An antibody Fv against V-type ATP synthase subunit F

The surface this antibody covers is a largely acidic, helical stretch, flanked by a hydrophobic strand and a neighbouring helix. It belongs to V-type ATP synthase subunit F from a Clostridiaceae bacterium. All structures and binding outcomes here are computed, and none has been measured.

Target sequence: MAKVGVVGDLDSVIGFRALGMDVRAVRGGDEARDALTQLIKEGAAIIFLTEPLASSVQDIMDEVAEKMLPAVILIPSAGAATSIGRDRLRQSVRRATGMDILKQKLERSTETENE

Starting Fv: VH: QVQLQQSGPGLVKPSGTLSLTCAVSGASLSVNVYGSWVRQSPGRGLEWIGGIFYSGYAQYSPSLKSRVTMSVDQPKNQFSLHLTSVTAADTAVYYCARRYRRKDYWGQGTLVTVSS VL: DIQLTQSPSSLSVSVGDRVTITCRASQAISSSVAWYQQKPGKAPKLLLYAASKLHSGVPSRFSGSGSGTDFTLTISSLQPEDFATYYCQHYNSPHFFGGGTKVEIK

The two are predicted to dock like this:
Amino acid sequence: MAKVGVVGDLDSVIGFRALGMDVRAVRGGDEARDALTQLIKEGAAIIFLTEPLASSVQDIMDEVAEKMLPAVILIPSAGAATSIGRDRLRQSVRRATGMDILKQKLERSTETENE
Amino acid sequence: QVQLQQSGPGLVKPSGTLSLTCAVSGASLSVNVYGSWVRQSPGRGLEWIGGIFYSGYAQYSPSLKSRVTMSVDQPKNQFSLHLTSVTAADTAVYYCARRYRRKDYWGQGTLVTVSS
Amino acid sequence: DIQLTQSPSSLSVSVGDRVTITCRASQAISSSVAWYQQKPGKAPKLLLYAASKLHSGVPSRFSGSGSGTDFTLTISSLQPEDFATYYCQHYNSPHFFGGGTKVEIK
């Protein structure tokens, strides 16, 4: 079972908890560094990181790029505050995690809202 | 061997647009790549202008945000800086830079002079 | 906006001296702080990142410390190649450089 982590601002990442992801809502570069370090130590296979935080942790991303795991994948943040930004965020995660699983959970959630 | 090569005009007229390009060789741009622009003038030292990820997400200095844009040309493995409405205060040496595989890479620097 | 103030602005020192350069933020910042060395006519060279971590290939006489508002670069025993201008940078959004510290031969 591969662990999938998500690191980002609360508004961008909170919804991914329902998808079985290990969500780390953080407020800035220091917390992002701590969250990444912890997820790596815990054996995450994939870590999604919102782009606004990535510049602060480039050293960790460079170290990880030399290793087989984890894959650190940058995603847009919803913190630029449009419905388009949230849709792009969801689509980026969908592409990276396997569309069938994420699509299935989103369809279930959407059906609940519409029904 | 990773190299950053800068190009663009060294003379720009007041109120014009400063445009510089940084071509990266020896490595391809990826989604995790961060390229930045820094300038240096005699009275102001080093000044971070902004940075951009391969995705196109850019961050800009608050003092320049209204006049600066950056872009990535993925097929050409390049990233670019555009600074509008320039004045003599924008005269500086401009550097592109990126960190890749625990190494810090800088372009050769381009002196841009804003003058009539 | 966050301001980074370096002190001193210049130093006159001798080979072998211990050099301490301070970078002070106008308000608390993250530990995403880098130190650069720059010689005339050349691009800056990264020395330290994350406040205290040594960049690859940088001699161990360089060290860094600090958190919150106060960060320091220390050169334990200055060498002839260390005469240069040094800059601190906060590389979290928004990013700022300090004003620089010129280390000159006495």

HC and LC denote the antibody's heavy and light chains, each numbered sequentially. At the start, the HC loops lie along target residues Glu51 to Glu66 and reach Val72 and Leu74 on the strand, while the LC meets target Asp30, Ser56 and Asp59. Each step is compared with the parent, the best design up to that point.

Step 1. Is complex formation favoured or disfavoured by HC Y100A? Prediction: Neither; it is about the same. HC Tyr100, in CDR-H3, only grazes target Asp62, and alanine holds no lasting contact. The pose shifts, and HC Lys103 comes to rest on target Glu115. The ring seems to contribute little in this parent, which stays.

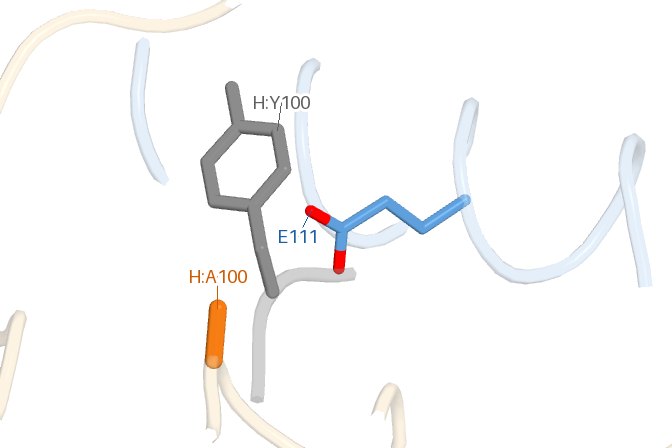
HC Y100A near target Glu111, with the old binder laid onto the new pose, the old side chain gray, the new one orange and the target blue. Dashes in these pictures mark polar contacts in a single prediction; some don't hold up in repeat predictions, and the text doesn't count them.

Step 2. Does HC F53V + S55Y + R102N make a stronger binder, a weaker binder, or no change? Prediction: Weaker binder. In CDR-H2, Phe53 covers target Ala54 and Leu74, and Ser55 hydrogen-bonds to target Glu51. In CDR-H3, Arg102 forms salt bridges with target Glu63 and Glu66. The variant cannot be placed reliably and is dropped. A smaller hydrophobe, a bulkier hydrogen-bond donor and a lost charge could each be responsible.

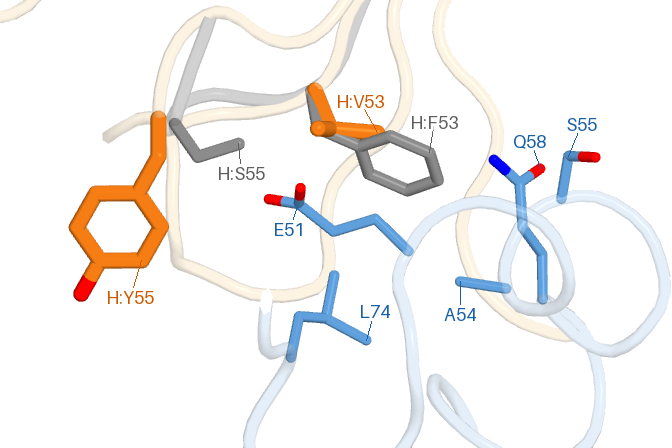
HC S55Y + F53V laid onto the earlier design's pose, beside target Glu51, Ala54, Ser55, Gln58 and Leu74.

Step 3. What is the effect of HC Y34W on binding? Prediction: Positive. In CDR-H1, Tyr34 rests on target Ser55. Tryptophan keeps that contact and also reaches target Gln58, both packing against it and hydrogen-bonding to it. The indole offers a broader face and an NH donor, which probably suits this polar helix surface. This variant becomes the parent.

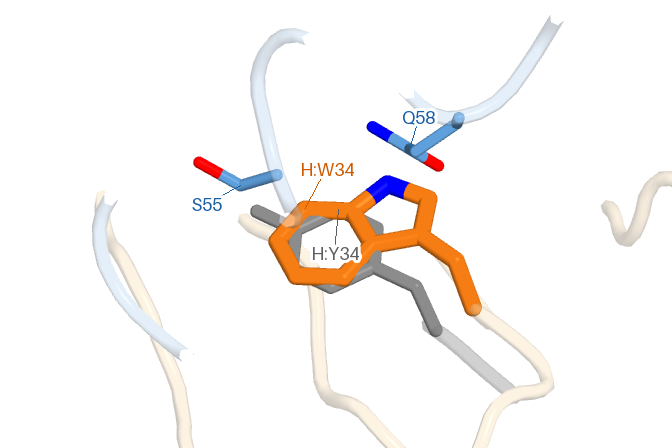
HC Y34W with target Ser55 and Gln58.

Step 4. Is complex formation favoured or disfavoured by HC V33Q + R101Y + LC S93E? Prediction: Neither. HC position 33, in CDR-H1, has no stable contact with either side chain. In CDR-H3, the backbone hydrogen bond from Arg101 to target Asp62 gives way to a glancing tyrosine contact. LC Ser93, in CDR-L3, brushes target Ser55 and Ser56, whereas glutamate engages nothing steadily. LC Asn92 also loses its hydrogen bond to target Ser56. These losses appear tolerable, but the parent stays.

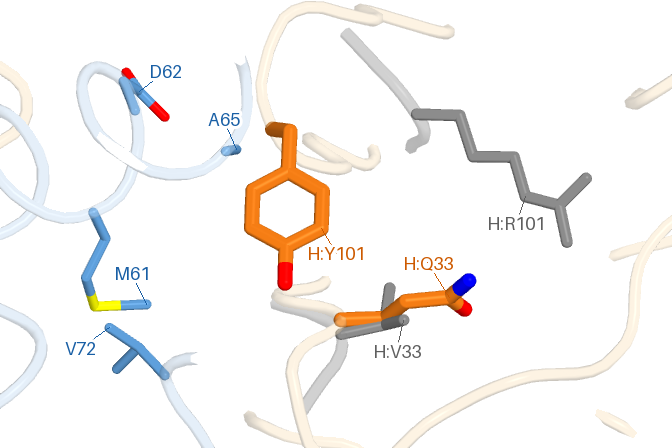
HC R101Y + V33Q near target Met61, Asp62, Ala65 and Val72, with the old binder laid onto the new pose.

Step 5. Where does HC V31S + R99F belong: stronger binder, weaker binder, or no change? Prediction: Weaker binder. Position 31, in CDR-H1, skims target Leu74 before and after. In CDR-H3, Arg99 lies against target Asp62, while phenylalanine lies against Asp59 instead. HC Gln59 gains a hydrogen bond to the backbone of target Pro52. Replacing a cation with a nonpolar ring among carboxylates is the likelier cost, though neither mutation is tested alone. Both are dropped.

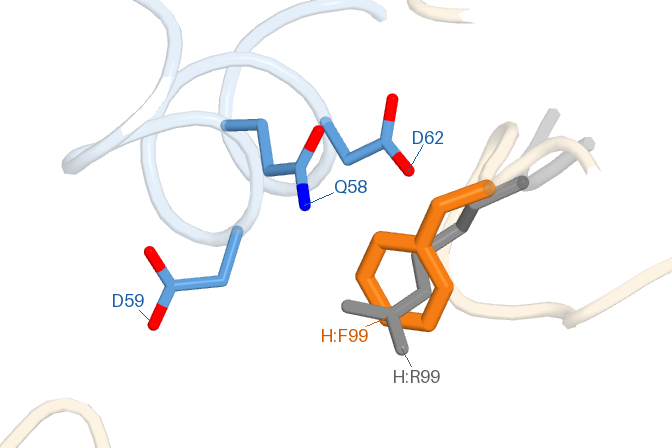
HC R99F with target Gln58, Asp59 and Asp62.

Step 6. How does LC N92D affect binding? Prediction: Neutral. In CDR-L3, asparagine and aspartate both pack against target Ser56 and hydrogen-bond to it. They are similar in shape and both accept hydrogen bonds, which may explain why the added charge matters little. The parent stays.

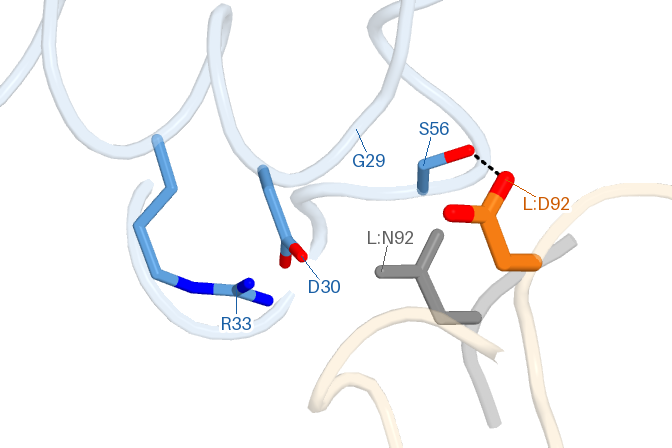
LC N92D with target Gly29, Asp30, Arg33 and Ser56.

Step 7. Is complex formation favoured or disfavoured by LC N92D + S93E? Prediction: Neither. Asp92 still packs on target Ser56, but now without the hydrogen bond, and Glu93 gives up serine's light contact with target Ser55 and Ser56. HC Asn32 also leaves target Met61. This edge of CDR-L3 seems to tolerate acids without profiting from them, and the parent stays.

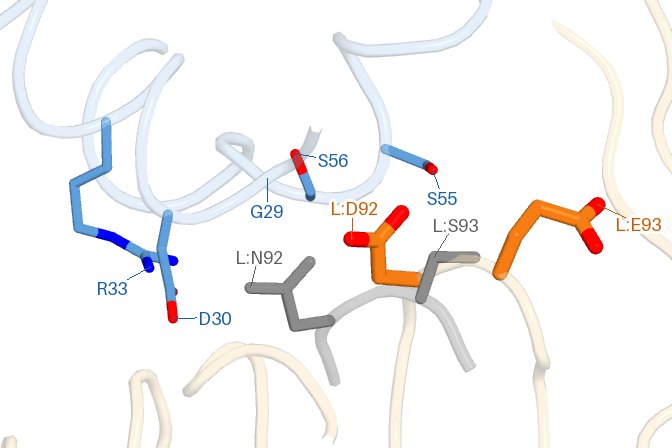
LC N92D + S93E with target Gly29, Asp30, Arg33, Ser55 and Ser56.

Step 8. Is HC N32Q + F53H + R101V a stronger binder, a weaker binder, or no change? Prediction: Much weaker binder. In the parent, Asn32 of CDR-H1 packs against target Met61 and Leu74 and hydrogen-bonds to the backbone of Val72. Phe53 covers target Ala54, Ser55 and Leu74, and the Arg101 backbone bonds to target Asp62. The variant has no trustworthy pose and is dropped. A longer amide and a more polar ring may together disrupt the hold on the strand, although R101V could contribute.

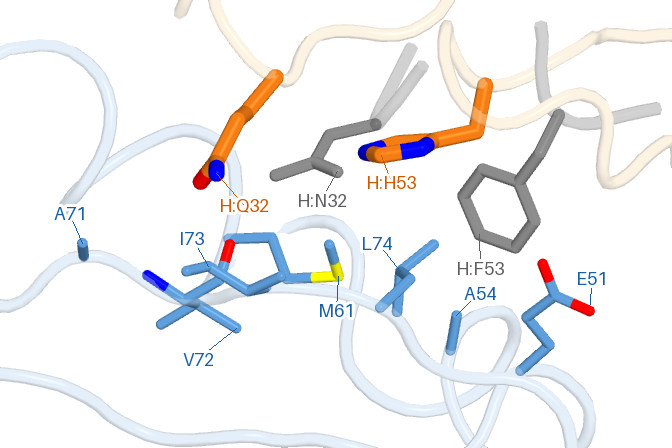
HC F53H + N32Q with target Glu51, Ala54, Met61, Ala71, Val72, Ile73 and Leu74.

Step 9. What verdict describes the effect of HC F53M + R101H + LC N92S on binding? Prediction: Negative. HC Met53 keeps target Leu74 but trades Ala54 and Ser55 for Glu51. HC His101 rests on target Ala65 without the bond to Asp62. LC Ser92 bonds to the backbone of target Ser55 and Ser56 but loses asparagine's packing. The pose shifts, separating HC Asn32 from target Met61 and HC Trp34 from target Gln58. A flexible methionine may seat the antibody less well than a flat ring. The parent stays.

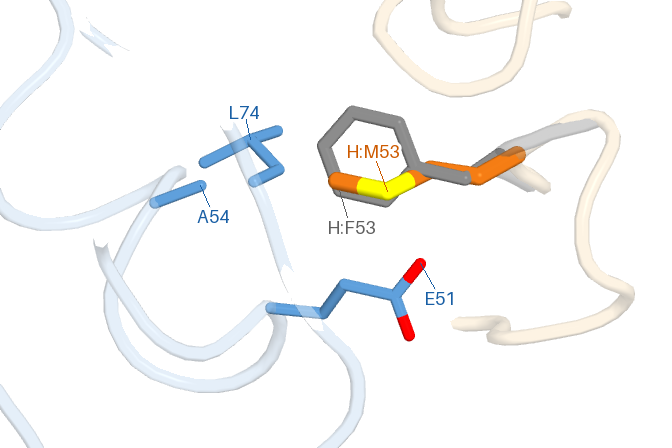
HC F53M near target Glu51, Ala54 and Leu74, with the old binder laid onto the new pose.

Step 10. Is complex formation favoured or disfavoured by HC V33Q alone? Prediction: Neither. Valine and glutamine both lack a steady target contact here, so changing the polarity of this CDR-H1 residue has little to act on. The parent stays.

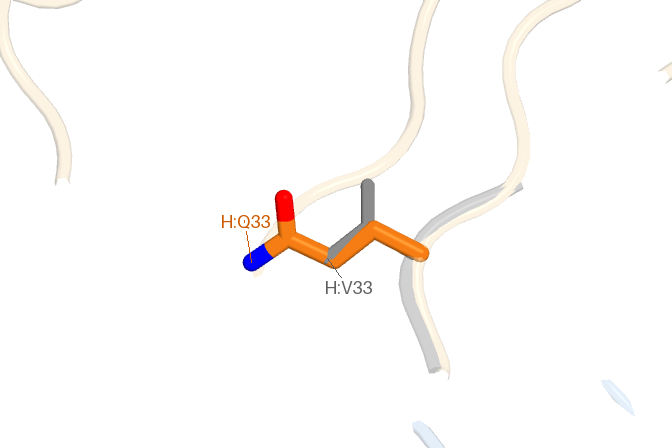
HC V33Q, with the old binder laid onto the new pose and no target residue near enough to draw.

Step 11. Which bin fits HC F53N + R101H: stronger binder, weaker binder, or no change? Prediction: Much weaker binder. The mutations replace the ring over target Ala54, Ser55 and Leu74 and the arginine whose backbone bonds to target Asp62. No dependable pose emerges, and the variant is dropped. His101 still allows a pose in step 9, so suspicion falls on the small, polar Asn53, a poor cover for a hydrophobic patch.

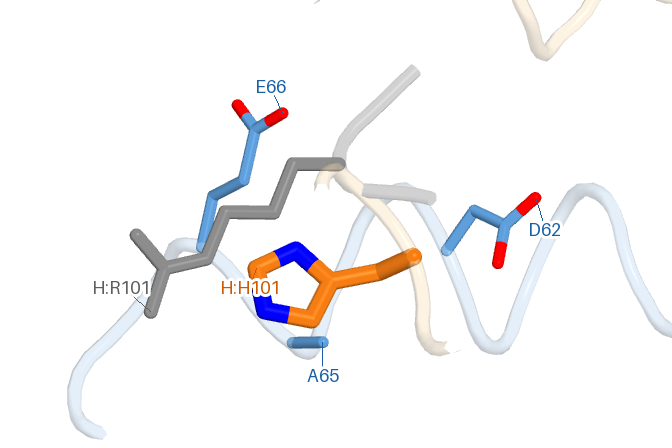
HC R101H with target Asp62, Ala65 and Glu66.

Step 12. What is the effect of HC R101L + LC Y49V on binding? Prediction: Positive. HC Leu101 keeps the backbone hydrogen bond to target Asp62, which needs no arginine side chain, and adds nonpolar packing on Ala65. In the LC framework, Tyr49 only skims target Glu63 in this parent, whereas valine sits against Asp59. LC Tyr91 gains packing on target Ser56 as LC Asn92 loses its hydrogen bond there. A closer fit may explain the gain, but the credit cannot be divided. Both mutations enter the parent.

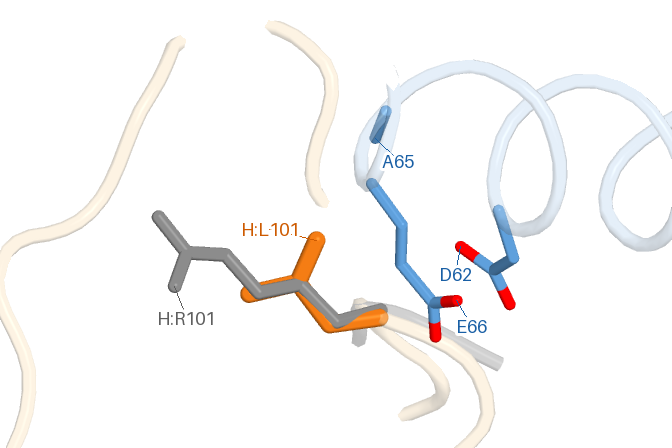
HC R101L near target Asp62, Ala65 and Glu66, with the old binder laid onto the new pose.

Step 13. Is complex formation favoured or disfavoured by HC S30K + LC Y91S? Prediction: Neither. HC Ser30, in CDR-H1, grazes target Glu111, and lysine finds no steady partner. LC Tyr91, in CDR-L3, packs on target Ser56 and hydrogen-bonds to Asp59, while serine only brushes the helix. The LC gains contacts around target Gly29 and Asp30, but losses include the salt bridge from HC Arg102 to target Glu66. The changes seem to cancel, and the parent stays.

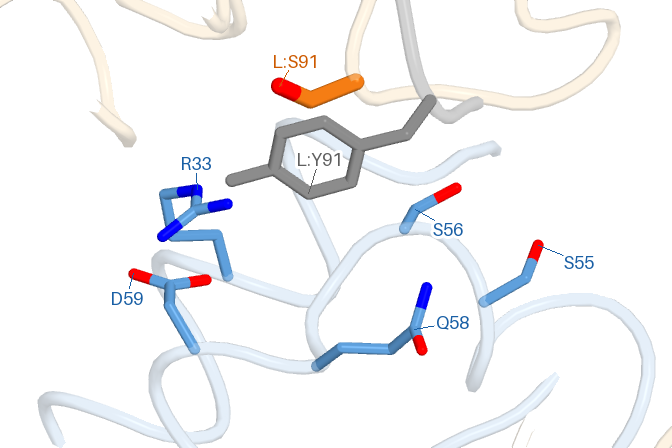
LC Y91S with target Arg33, Ser55, Ser56, Gln58 and Asp59.

Step 14. Does HC V33Q + LC S30H + Y91Q give a stronger binder, a weaker binder, or no change? Prediction: Stronger binder. In CDR-L1, Ser30 hardly reaches target Asp30, whereas histidine packs against target Arg33 and hydrogen-bonds to it. LC Gln91 packs on target Asp59 in place of tyrosine's contacts, and backbone hydrogen bonds involving HC Leu101, LC Ser31 and LC Ser32 are lost. HC Gln33 remains out of contact and is neutral alone in step 10, so the gain probably comes from the LC pair. All three mutations are carried forward.

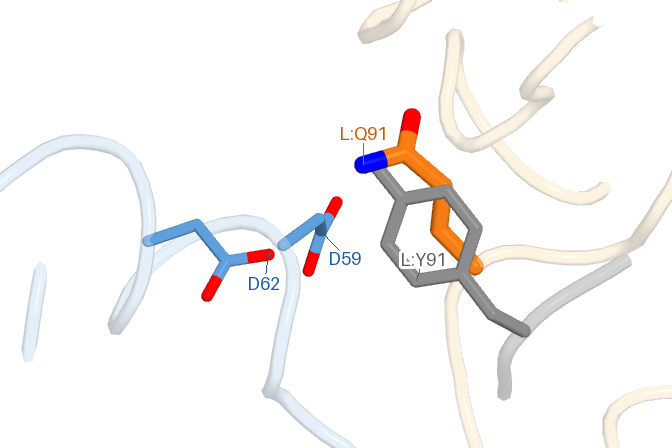
LC Y91Q near target Asp59 and Asp62, with the old binder laid onto the new pose.

Step 15. What does HC A27S + R102K + LC S32L do to binding? Prediction: Negative. HC position 27, in CDR-H1, loses a faint contact with target Glu111. HC Lys102 forms salt bridges with target Glu63 and Glu66, where this parent's arginine only packs on Glu66. In CDR-L1, however, Leu32 cannot make serine's hydrogen bonds to target Arg33 and Asp59. LC Lys53 also loses its salt bridge to target Glu63, and HC Asn32 and Trp34 lose some packing. The losses apparently outweigh the new ion pairs, and the parent stays.

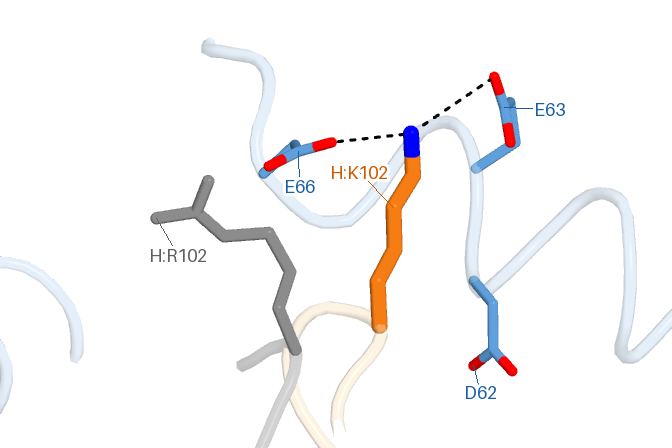
HC R102K with target Asp62, Glu63 and Glu66.

Step 16. Is complex formation favoured or disfavoured by HC Q59N + R99L? Prediction: Disfavoured. In CDR-H2, the shorter Asn59 retains the hydrogen bond to target Ser55. Leu99 forfeits arginine's packing and salt bridge with target Asp62 and only grazes Gln58. The pose shifts, bringing HC Tyr100 onto target Met61 and Leu74 but drawing HC Trp34 and Phe53 off target Ser55. As in step 5, the missing cation is a plausible cause. The parent stays.

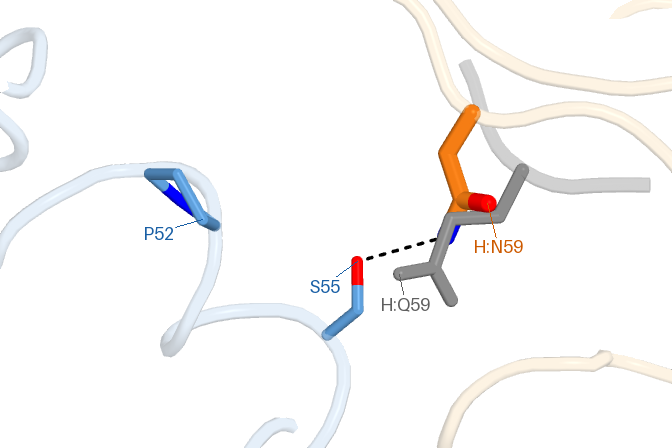
HC Q59N with target Pro52 and Ser55.

The best design overall comes from step 14 and carries HC V33Q + Y34W + R101L + LC S30H + Y49V + Y91Q. It is predicted to bind far better than the starting Fv, with moderate confidence in the modelled interface. In its final model, HC Tyr100, Leu101 and Lys103 engage the target's C-terminal end, with Leu101 now on Arg108, Glu111 and Thr112, so the CDR-H3 contacts are not fixed from model to model.

Final Fv: VH: QVQLQQSGPGLVKPSGTLSLTCAVSGASLSVNQWGSWVRQSPGRGLEWIGGIFYSGYAQYSPSLKSRVTMSVDQPKNQFSLHLTSVTAADTAVYYCARRYLRKDYWGQGTLVTVSS VL: DIQLTQSPSSLSVSVGDRVTITCRASQAIHSSVAWYQQKPGKAPKLLLVAASKLHSGVPSRFSGSGSGTDFTLTISSLQPEDFATYYCQHQNSPHFFGGGTKVEIK

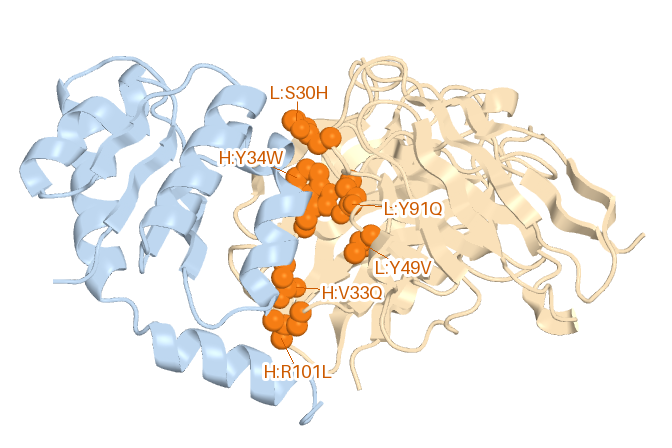
The final complex, with the target pale blue, the binder pale orange and side chains that differ from the start as orange spheres.

The predictions favour a binder that covers the target's hydrophobic patch and complements its acidic helix. That means phenylalanine at HC 53 over target Ala54 and Leu74, asparagine at HC 32 beside the strand, and arginine at HC 99 facing target Asp62. The best-isolated gain is tryptophan at HC 34, against target Ser55 and Gln58. HC Ser55, Tyr57 and Gln59 hold the start of that helix. Within combinations, the predictions also favour leucine at HC 101 with valine at LC 49, and histidine at LC 30 with glutamine at LC 91, while LC Ser32 supplies hydrogen bonds to target Arg33 and Asp59.

They argue against smaller or polar residues at HC 53, nonpolar ones at HC 99 and a bulky hydrophobe at LC 32, though each of these appears only alongside other mutations. Acids at LC 92 and 93 and glutamine at HC 33 bring no predicted gain of their own, and extra salt bridges are not enough when packing and hydrogen bonds are lost elsewhere.